# Mutating a Minibinder Against Lipoprotein

Target, Lipoprotein: MKILFIIAALFLTACNATQGMSVYSFTNADVESLLTKQLPKLSEQVSLMGLPVEFDVNDVSVNIGPENRDVVVLGADSSANISAFALKYPVRLKLQIEGSPFYDSEKKAVFLRNIKLLDSSVDAGGFKGNLGALDEQAMDIINRFLAVNPVYELNMNDPKMALLSKLPLDMKVVAGAIKLVPRL

Starting minibinder: NPSSASAIVVVIAVFAIIALAEAIGRIIIKLKKKNGGGDDDDDEKIFEKIKKATLKSAEEFLADYQKKNQ

Predicted starting complex, target first:
Amino acid sequence: MKILFIIAALFLTACNATQGMSVYSFTNADVESLLTKQLPKLSEQVSLMGLPVEFDVNDVSVNIGPENRDVVVLGADSSANISAFALKYPVRLKLQIEGSPFYDSEKKAVFLRNIKLLDSSVDAGGFKGNLGALDEQAMDIINRFLAVNPVYELNMNDPKMALLSKLPLDMKVVAGAIKLVPRL
Amino acid sequence: NPSSASAIVVVIAVFAIIALAEAIGRIIIKLKKKNGGGDDDDDEKIFEKIKKATLKSAEEFLADYQKKNQ
Repeated sequence: MKILFIIAALFLTACNATQGMSVYSFTNADVESLLTKQLPKLSEQVSLMGLPVEFDVNDVSVNIGPENRDVVVLGADSSANISAFALKYPVRLKLQIEGSPFYDSEKKAVFLRNIKLLDSSVDAGGFKGNLGALDEQAMDIINRFLAVNPVYELNMNDPKMALLSKLPLDMKVVAGAIKLVPRL
Repeated sequence: NPSSASAIVVVIAVFAIIALAEAIGRIIIKLKKKNGGGDDDDDEKIFEKIKKATLKSAEEFLADYQKKNQ
């Protein structure tokens, strides 16, 4: 009797935190803020064909559920400097990518699948253009990486999330948010 | 786990590496045309070599990420 009452109280508390039946919700702003905090941790110097490249992701943007599709659209604004023969060659890159979010109840984690490049803009020292269609090998490398690297994990140190993870949950994509909803 | 957000940023970096490789190829071709005209067969071979090297670099970058996040 007491255990059943405690479980019922936890459900009522979770419902008060979100609209309708959703238990947890991640808005465009929530995801964008999370990603933006990770940008300073990505400090990369890359060697491309023996040329040193300084690379930075300057800004990210998030659009969840556009046109009622079960996807997330990610925008990235990046800059790089390619060093060759005592010259630095600046490049500005803007990318839009799309992925399909998926919740894995065994791993207690959200994955991103079926990555697509929607748009690109390249400005490289007077050359302006876009990436053409990427070949299947490039996309396959990225999708294989994401198949084993989750984009979000439930925080098991949080008692509410540890209890939430024991429920059967569905992921719902709506305009502007991703929701985790109990499967009743 | 904060490394989950890092995975998305890493993928963005991989797309940017691929974009930089494309930009390098276009610059090389543009410089060849200034210096005496281009041969379309040579341009295509340059792009293929750059694409192969880029894919290898992207795989190594992702593998290094996996090591650091064990």

All structures and binding changes described here were computed rather than measured.

## Step 1

Variant A16->I + L31->E was predicted to enhance affinity and became the template. Both positions lay in the binder's first helix. I16 kept alanine's contact with target F55 while offering more nonpolar surface. L31 had lacked a steady partner, whereas E31 lay against target F85 and hydrogen-bonded to Y89. Either mutation could have supplied the gain.

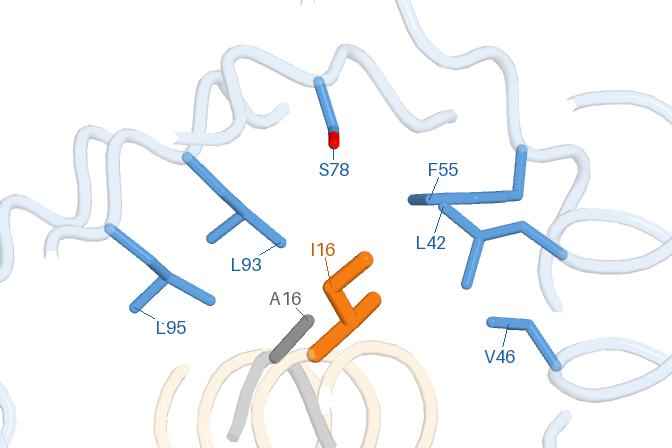
A16->I near target L42, F55, L93 and L95, with the old side chain gray, the new one orange and target residues blue. These views use one predicted model apiece and draw its polar contacts as dashes; a bond that most other predictions lack is treated as absent in the text.

## Step 2

For A19->L + A23->V + F61->K, the predicted verdict was a gain, and all three were carried forward. In the first helix, L19 added target L95 and S120 to alanine's partners, L93 and L131. V23 reached beyond target V91 to I82, V122 and F127. The larger side chains plausibly filled hydrophobic space, although K61, in the second helix, also formed new hydrogen bonds to target Q45.

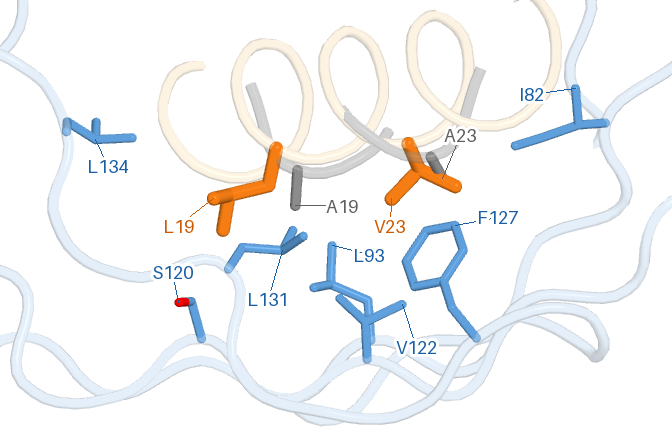
A19->L and A23->V among target I82, L93, S120, V122, F127 and L131.

## Step 3

Under L20->K + R26->V, predicted affinity went down, so the template stayed. L20 had rested on target F55 and L93. Lysine instead hydrogen-bonded to the target backbone between V46 and V53, perhaps too little compensation for placing a charge in greasy surroundings. V26 only grazed target F127, where arginine had engaged both F127 and L131.

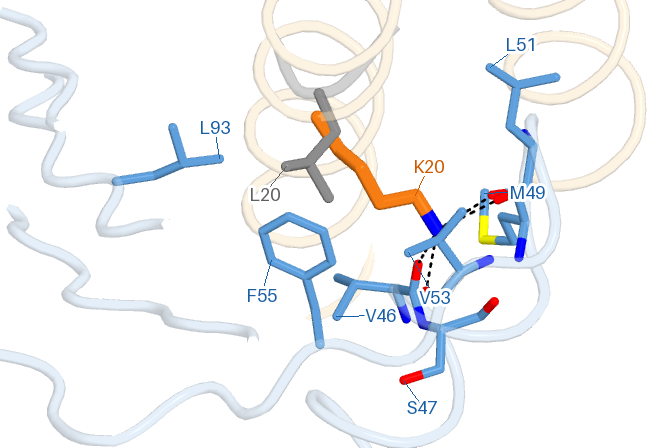
L20->K beside target V46, S47, M49, L51, V53 and F55.

## Step 4

Variant I18->L + I24->V + L62->F was predicted to preserve affinity and was not adopted. L18 retained target L134, while the shorter V24 kept target I82 but lost L51 and P52. In the second helix, F62 extended leucine's contact with target F145 to I141 and I142. The gains and losses may have cancelled.

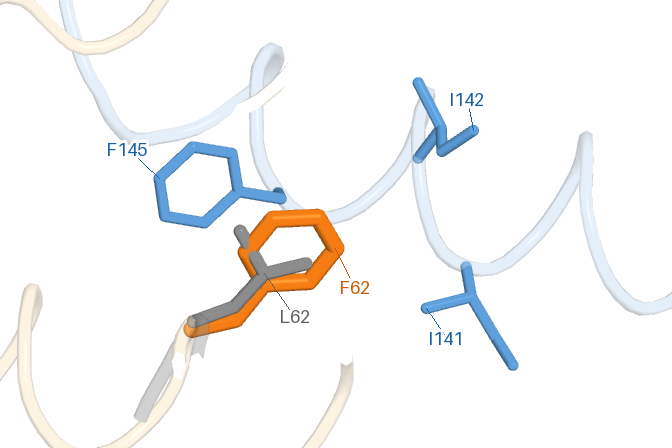
L62->F beside target I141, I142 and F145.

## Step 5

The computed verdict on A53->E + L62->F was a gain, making this variant the template. F62 again spread across target I141, I142 and F145, a nonpolar helical face suited to an aromatic ring. E53 only brushed target M49, where alanine had made no steady contact. The contacts pointed toward F62, but neither mutation was tested alone.

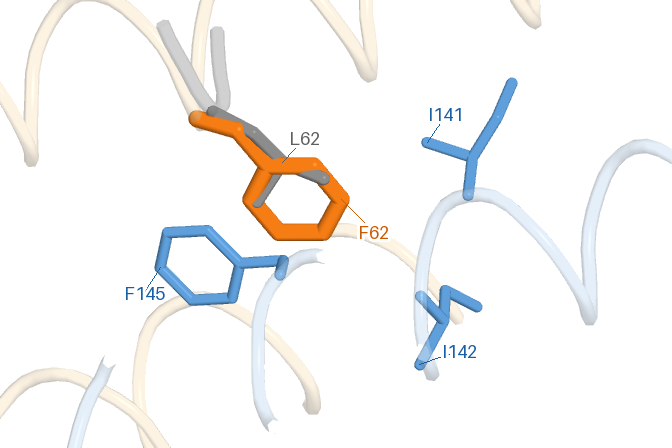
L62->F with the target's I141, I142 and F145.

## Step 6

Under A13->Q + I50->V, predicted affinity held steady, and the template was retained. A13 had scarcely reached target L42, whereas glutamine leaned on it and hydrogen-bonded to the backbone of K41. In the second helix, V50 made firmer contact with target M49 than isoleucine had. Neither addition brought an evident benefit, and binder I17 lost target V46.

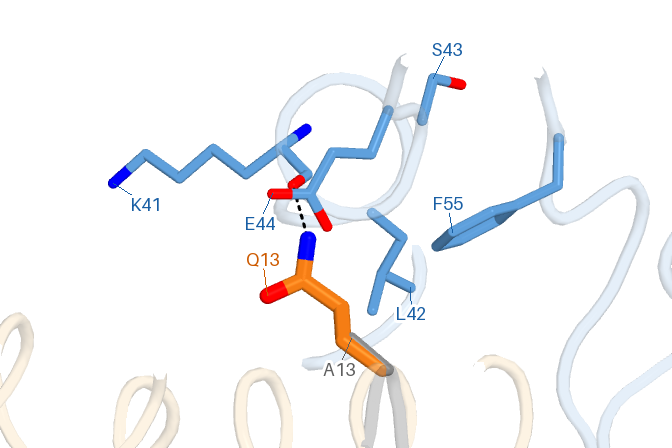
A13->Q near target K41, L42 and F55.

## Step 7

Variant I12->T + I16->L was predicted to lower affinity and was discarded. I12 had lain against target L42, but the smaller, polar threonine only skimmed A76 and L95. L16 kept target F55 and L95 while exchanging L93 for S78. Weaker hydrophobic packing along the first helix was a plausible cause, from either mutation or both.

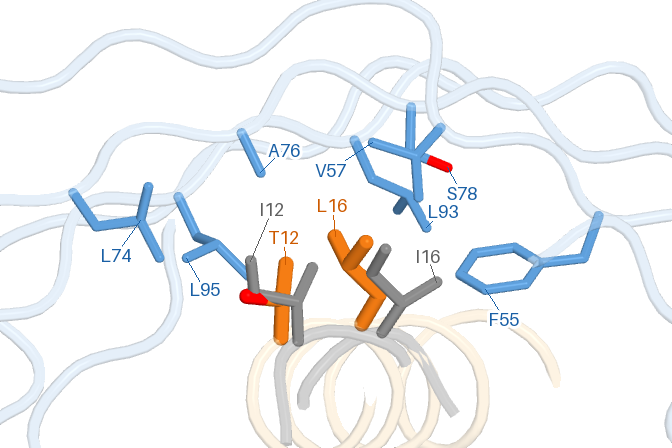
I12->T and I16->L among target F55, A76, S78, L93 and L95.

## Step 8

For F15->L + L20->M, the predicted verdict was neutral, leaving the template in place. F15 had occupied a pocket formed by target I97, I115, L117, L134, M139 and I142. Leucine lost I115, L117 and M139 but picked up L95. The flexible M20 kept target A80 and traded F55 for V53, I82 and V91. Both replacements stayed hydrophobic, which may explain the tolerance.

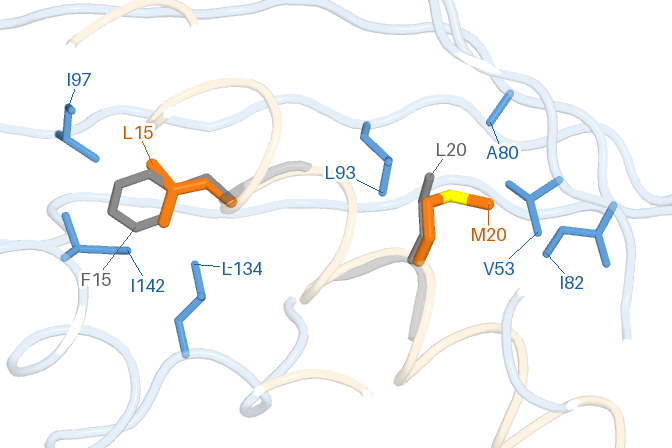
F15->L and L20->M among target V53, A80, I82, I97, L134 and I142.

## Step 9

Under R26->L + Y65->N, predicted affinity fell sharply, and the pair was rejected. L26 maintained arginine's contact with target F127. In the second helix, Y65 had covered target F145 and N149, whereas the small, polar asparagine found no lasting partner. Loss of the ring was the likelier cause, though it was not isolated.

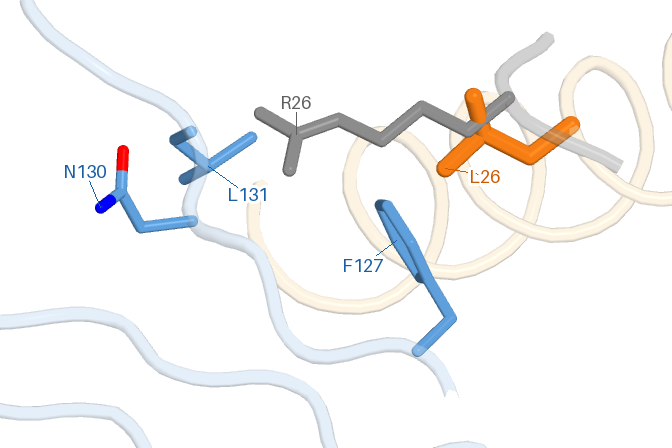
R26->L near target F127, N130 and L131.

## Step 10

Variant V11->Y + L55->Q was predicted to lower affinity greatly and was dropped. V11, in the first helix, had nestled against target I142, F145 and L146. L55, in the second, had met target Q137, A138 and I141. The variant could not be placed reliably on the target, so its contacts were unknown. Tyrosine may have been too bulky, or glutamine too polar.

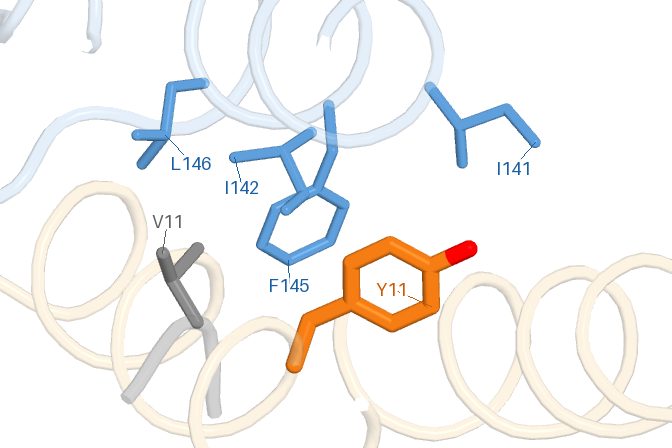
V11->Y near target I141, I142, F145 and L146, with the variant laid onto the template's pose.

## Step 11

The modelled verdict on S6->Q + I27->V was a loss, and the template stood. Like serine, Q6 made only glancing contact with target Q38 and K41. I27 had bridged the target rings F85 and Y89, but valine, a carbon shorter, reached only Y89. That shortfall might explain the decline, although binder A7 also lost target N149.

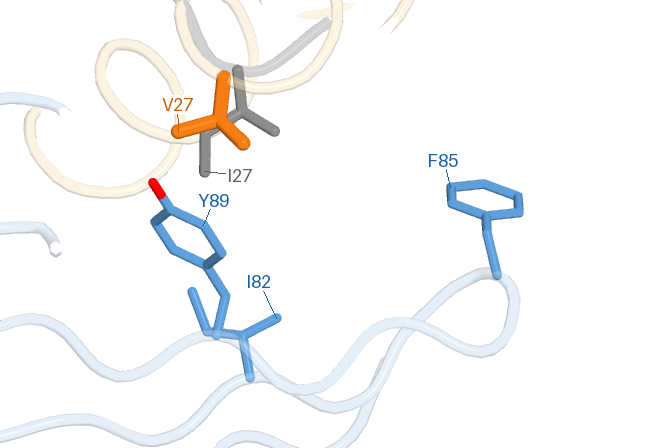
I27->V beside target I82, F85 and Y89.

## Step 12

Under L55->F + K61->P, predicted affinity dropped steeply, so neither was kept. F55 of the binder retained target A138 and I141 and swapped Q137 for I142. P61 touched target M49, whereas the template's lysine no longer had a steady partner. These contacts did not explain the loss. Proline, lacking a backbone amide hydrogen, may have disrupted the second helix, or the new ring may have crowded the interface.

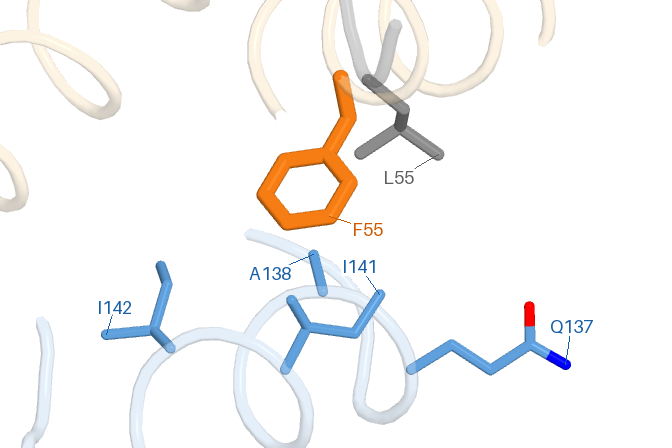
L55->F against target Q137, A138, I141 and I142.

## Step 13

Variant L20->A + R26->I was predicted to leave affinity about the same and did not replace the template. Alanine gave up target F55 and A80, only grazing V53, I82 and L93, and I26 lost target F127. Neither original side chain therefore seemed essential. This suggested that lysine's charge in step 3 and the missing tyrosine in step 9 had mattered more than removing R26.

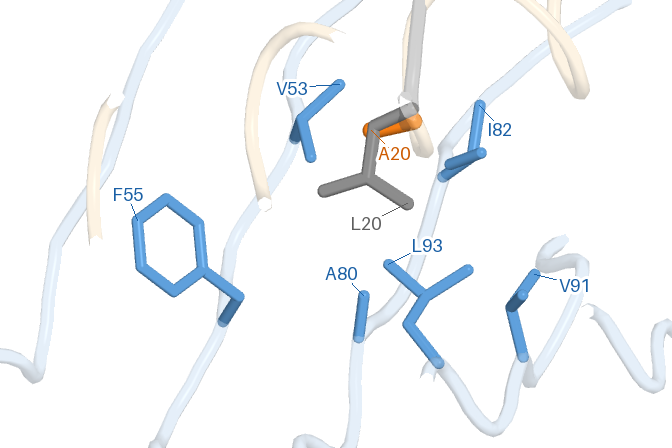
L20->A among target V53, F55, A80, I82 and L93.

## Step 14

For I18->M + Y65->V, the predicted verdict was a large loss, and the template was unchanged. M18 added target L131 to isoleucine's contact with L134. V65 still touched target F145 but no longer reached N149. As in step 9, a steep decline accompanied replacement of Y65, suggesting that a smaller side chain, even a nonpolar one, could not stand in for tyrosine.

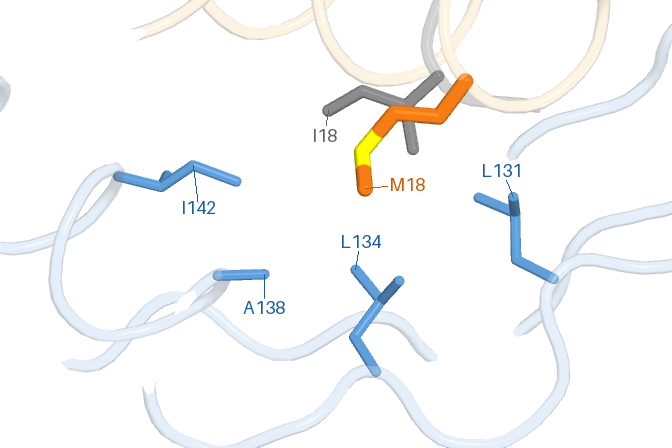
I18->M near target L131, L134, A138 and I142.

## Step 15

Under F15->Q + I50->V, predicted affinity went down markedly, and the variant was set aside. Glutamine touched target L95 and L134 but abandoned the rest of phenylalanine's pocket, and the binder shifted. V50 lost isoleucine's faint contact with target M49. Because I50->V had been tolerated in step 6, the polar amide in a hydrophobic pocket was the probable cause.

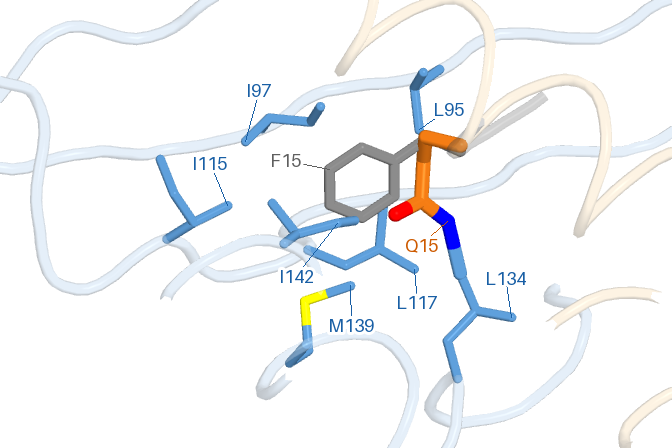
F15->Q among target L95, I97, I115, L117, L134, M139 and I142.

## The resulting design

The best design was the template from step 5, carrying A16->I + A19->L + A23->V + L31->E + A53->E + F61->K + L62->F. Its interface was modelled with confidence, and it was predicted to bind far better than the starting design.

Final sequence: NPSSASAIVVVIAVFIIILLAEVIGRIIIKEKKKNGGGDDDDDEKIFEKIKKETLKSAEEKFADYQKKNQ

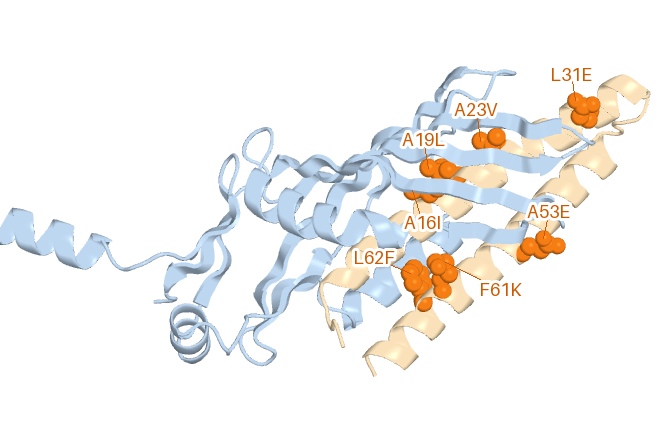
The final complex, with the target pale blue, the binder pale orange and side chains that differ from the start as orange spheres.

## What the predictions favored

The predictions favored a long hydrophobic face on the binder's first helix. Position 15 suited phenylalanine or leucine in the pocket around target I97, L134 and I142. Binder I16, L19 and V23 supplied aliphatic bulk against target F55, L93, L95 and V91, with V11 and I12 continuing the face. Binder I27 and E31 met target F85 and Y89 through packing and a hydrogen bond. Position 20 accepted nonpolar residues of varied size.

On the second helix, the favored arrangement placed binder L55 and the aromatic F62 and Y65 along the target surface from Q137 to N149, with both rings on target F145.

The changes to avoid, all inferred from combined mutations, were polar or charged residues at binder positions 12, 15 and 20, smaller residues at 27 and 65, tyrosine at 11, replacement of L55, and proline within the second helix.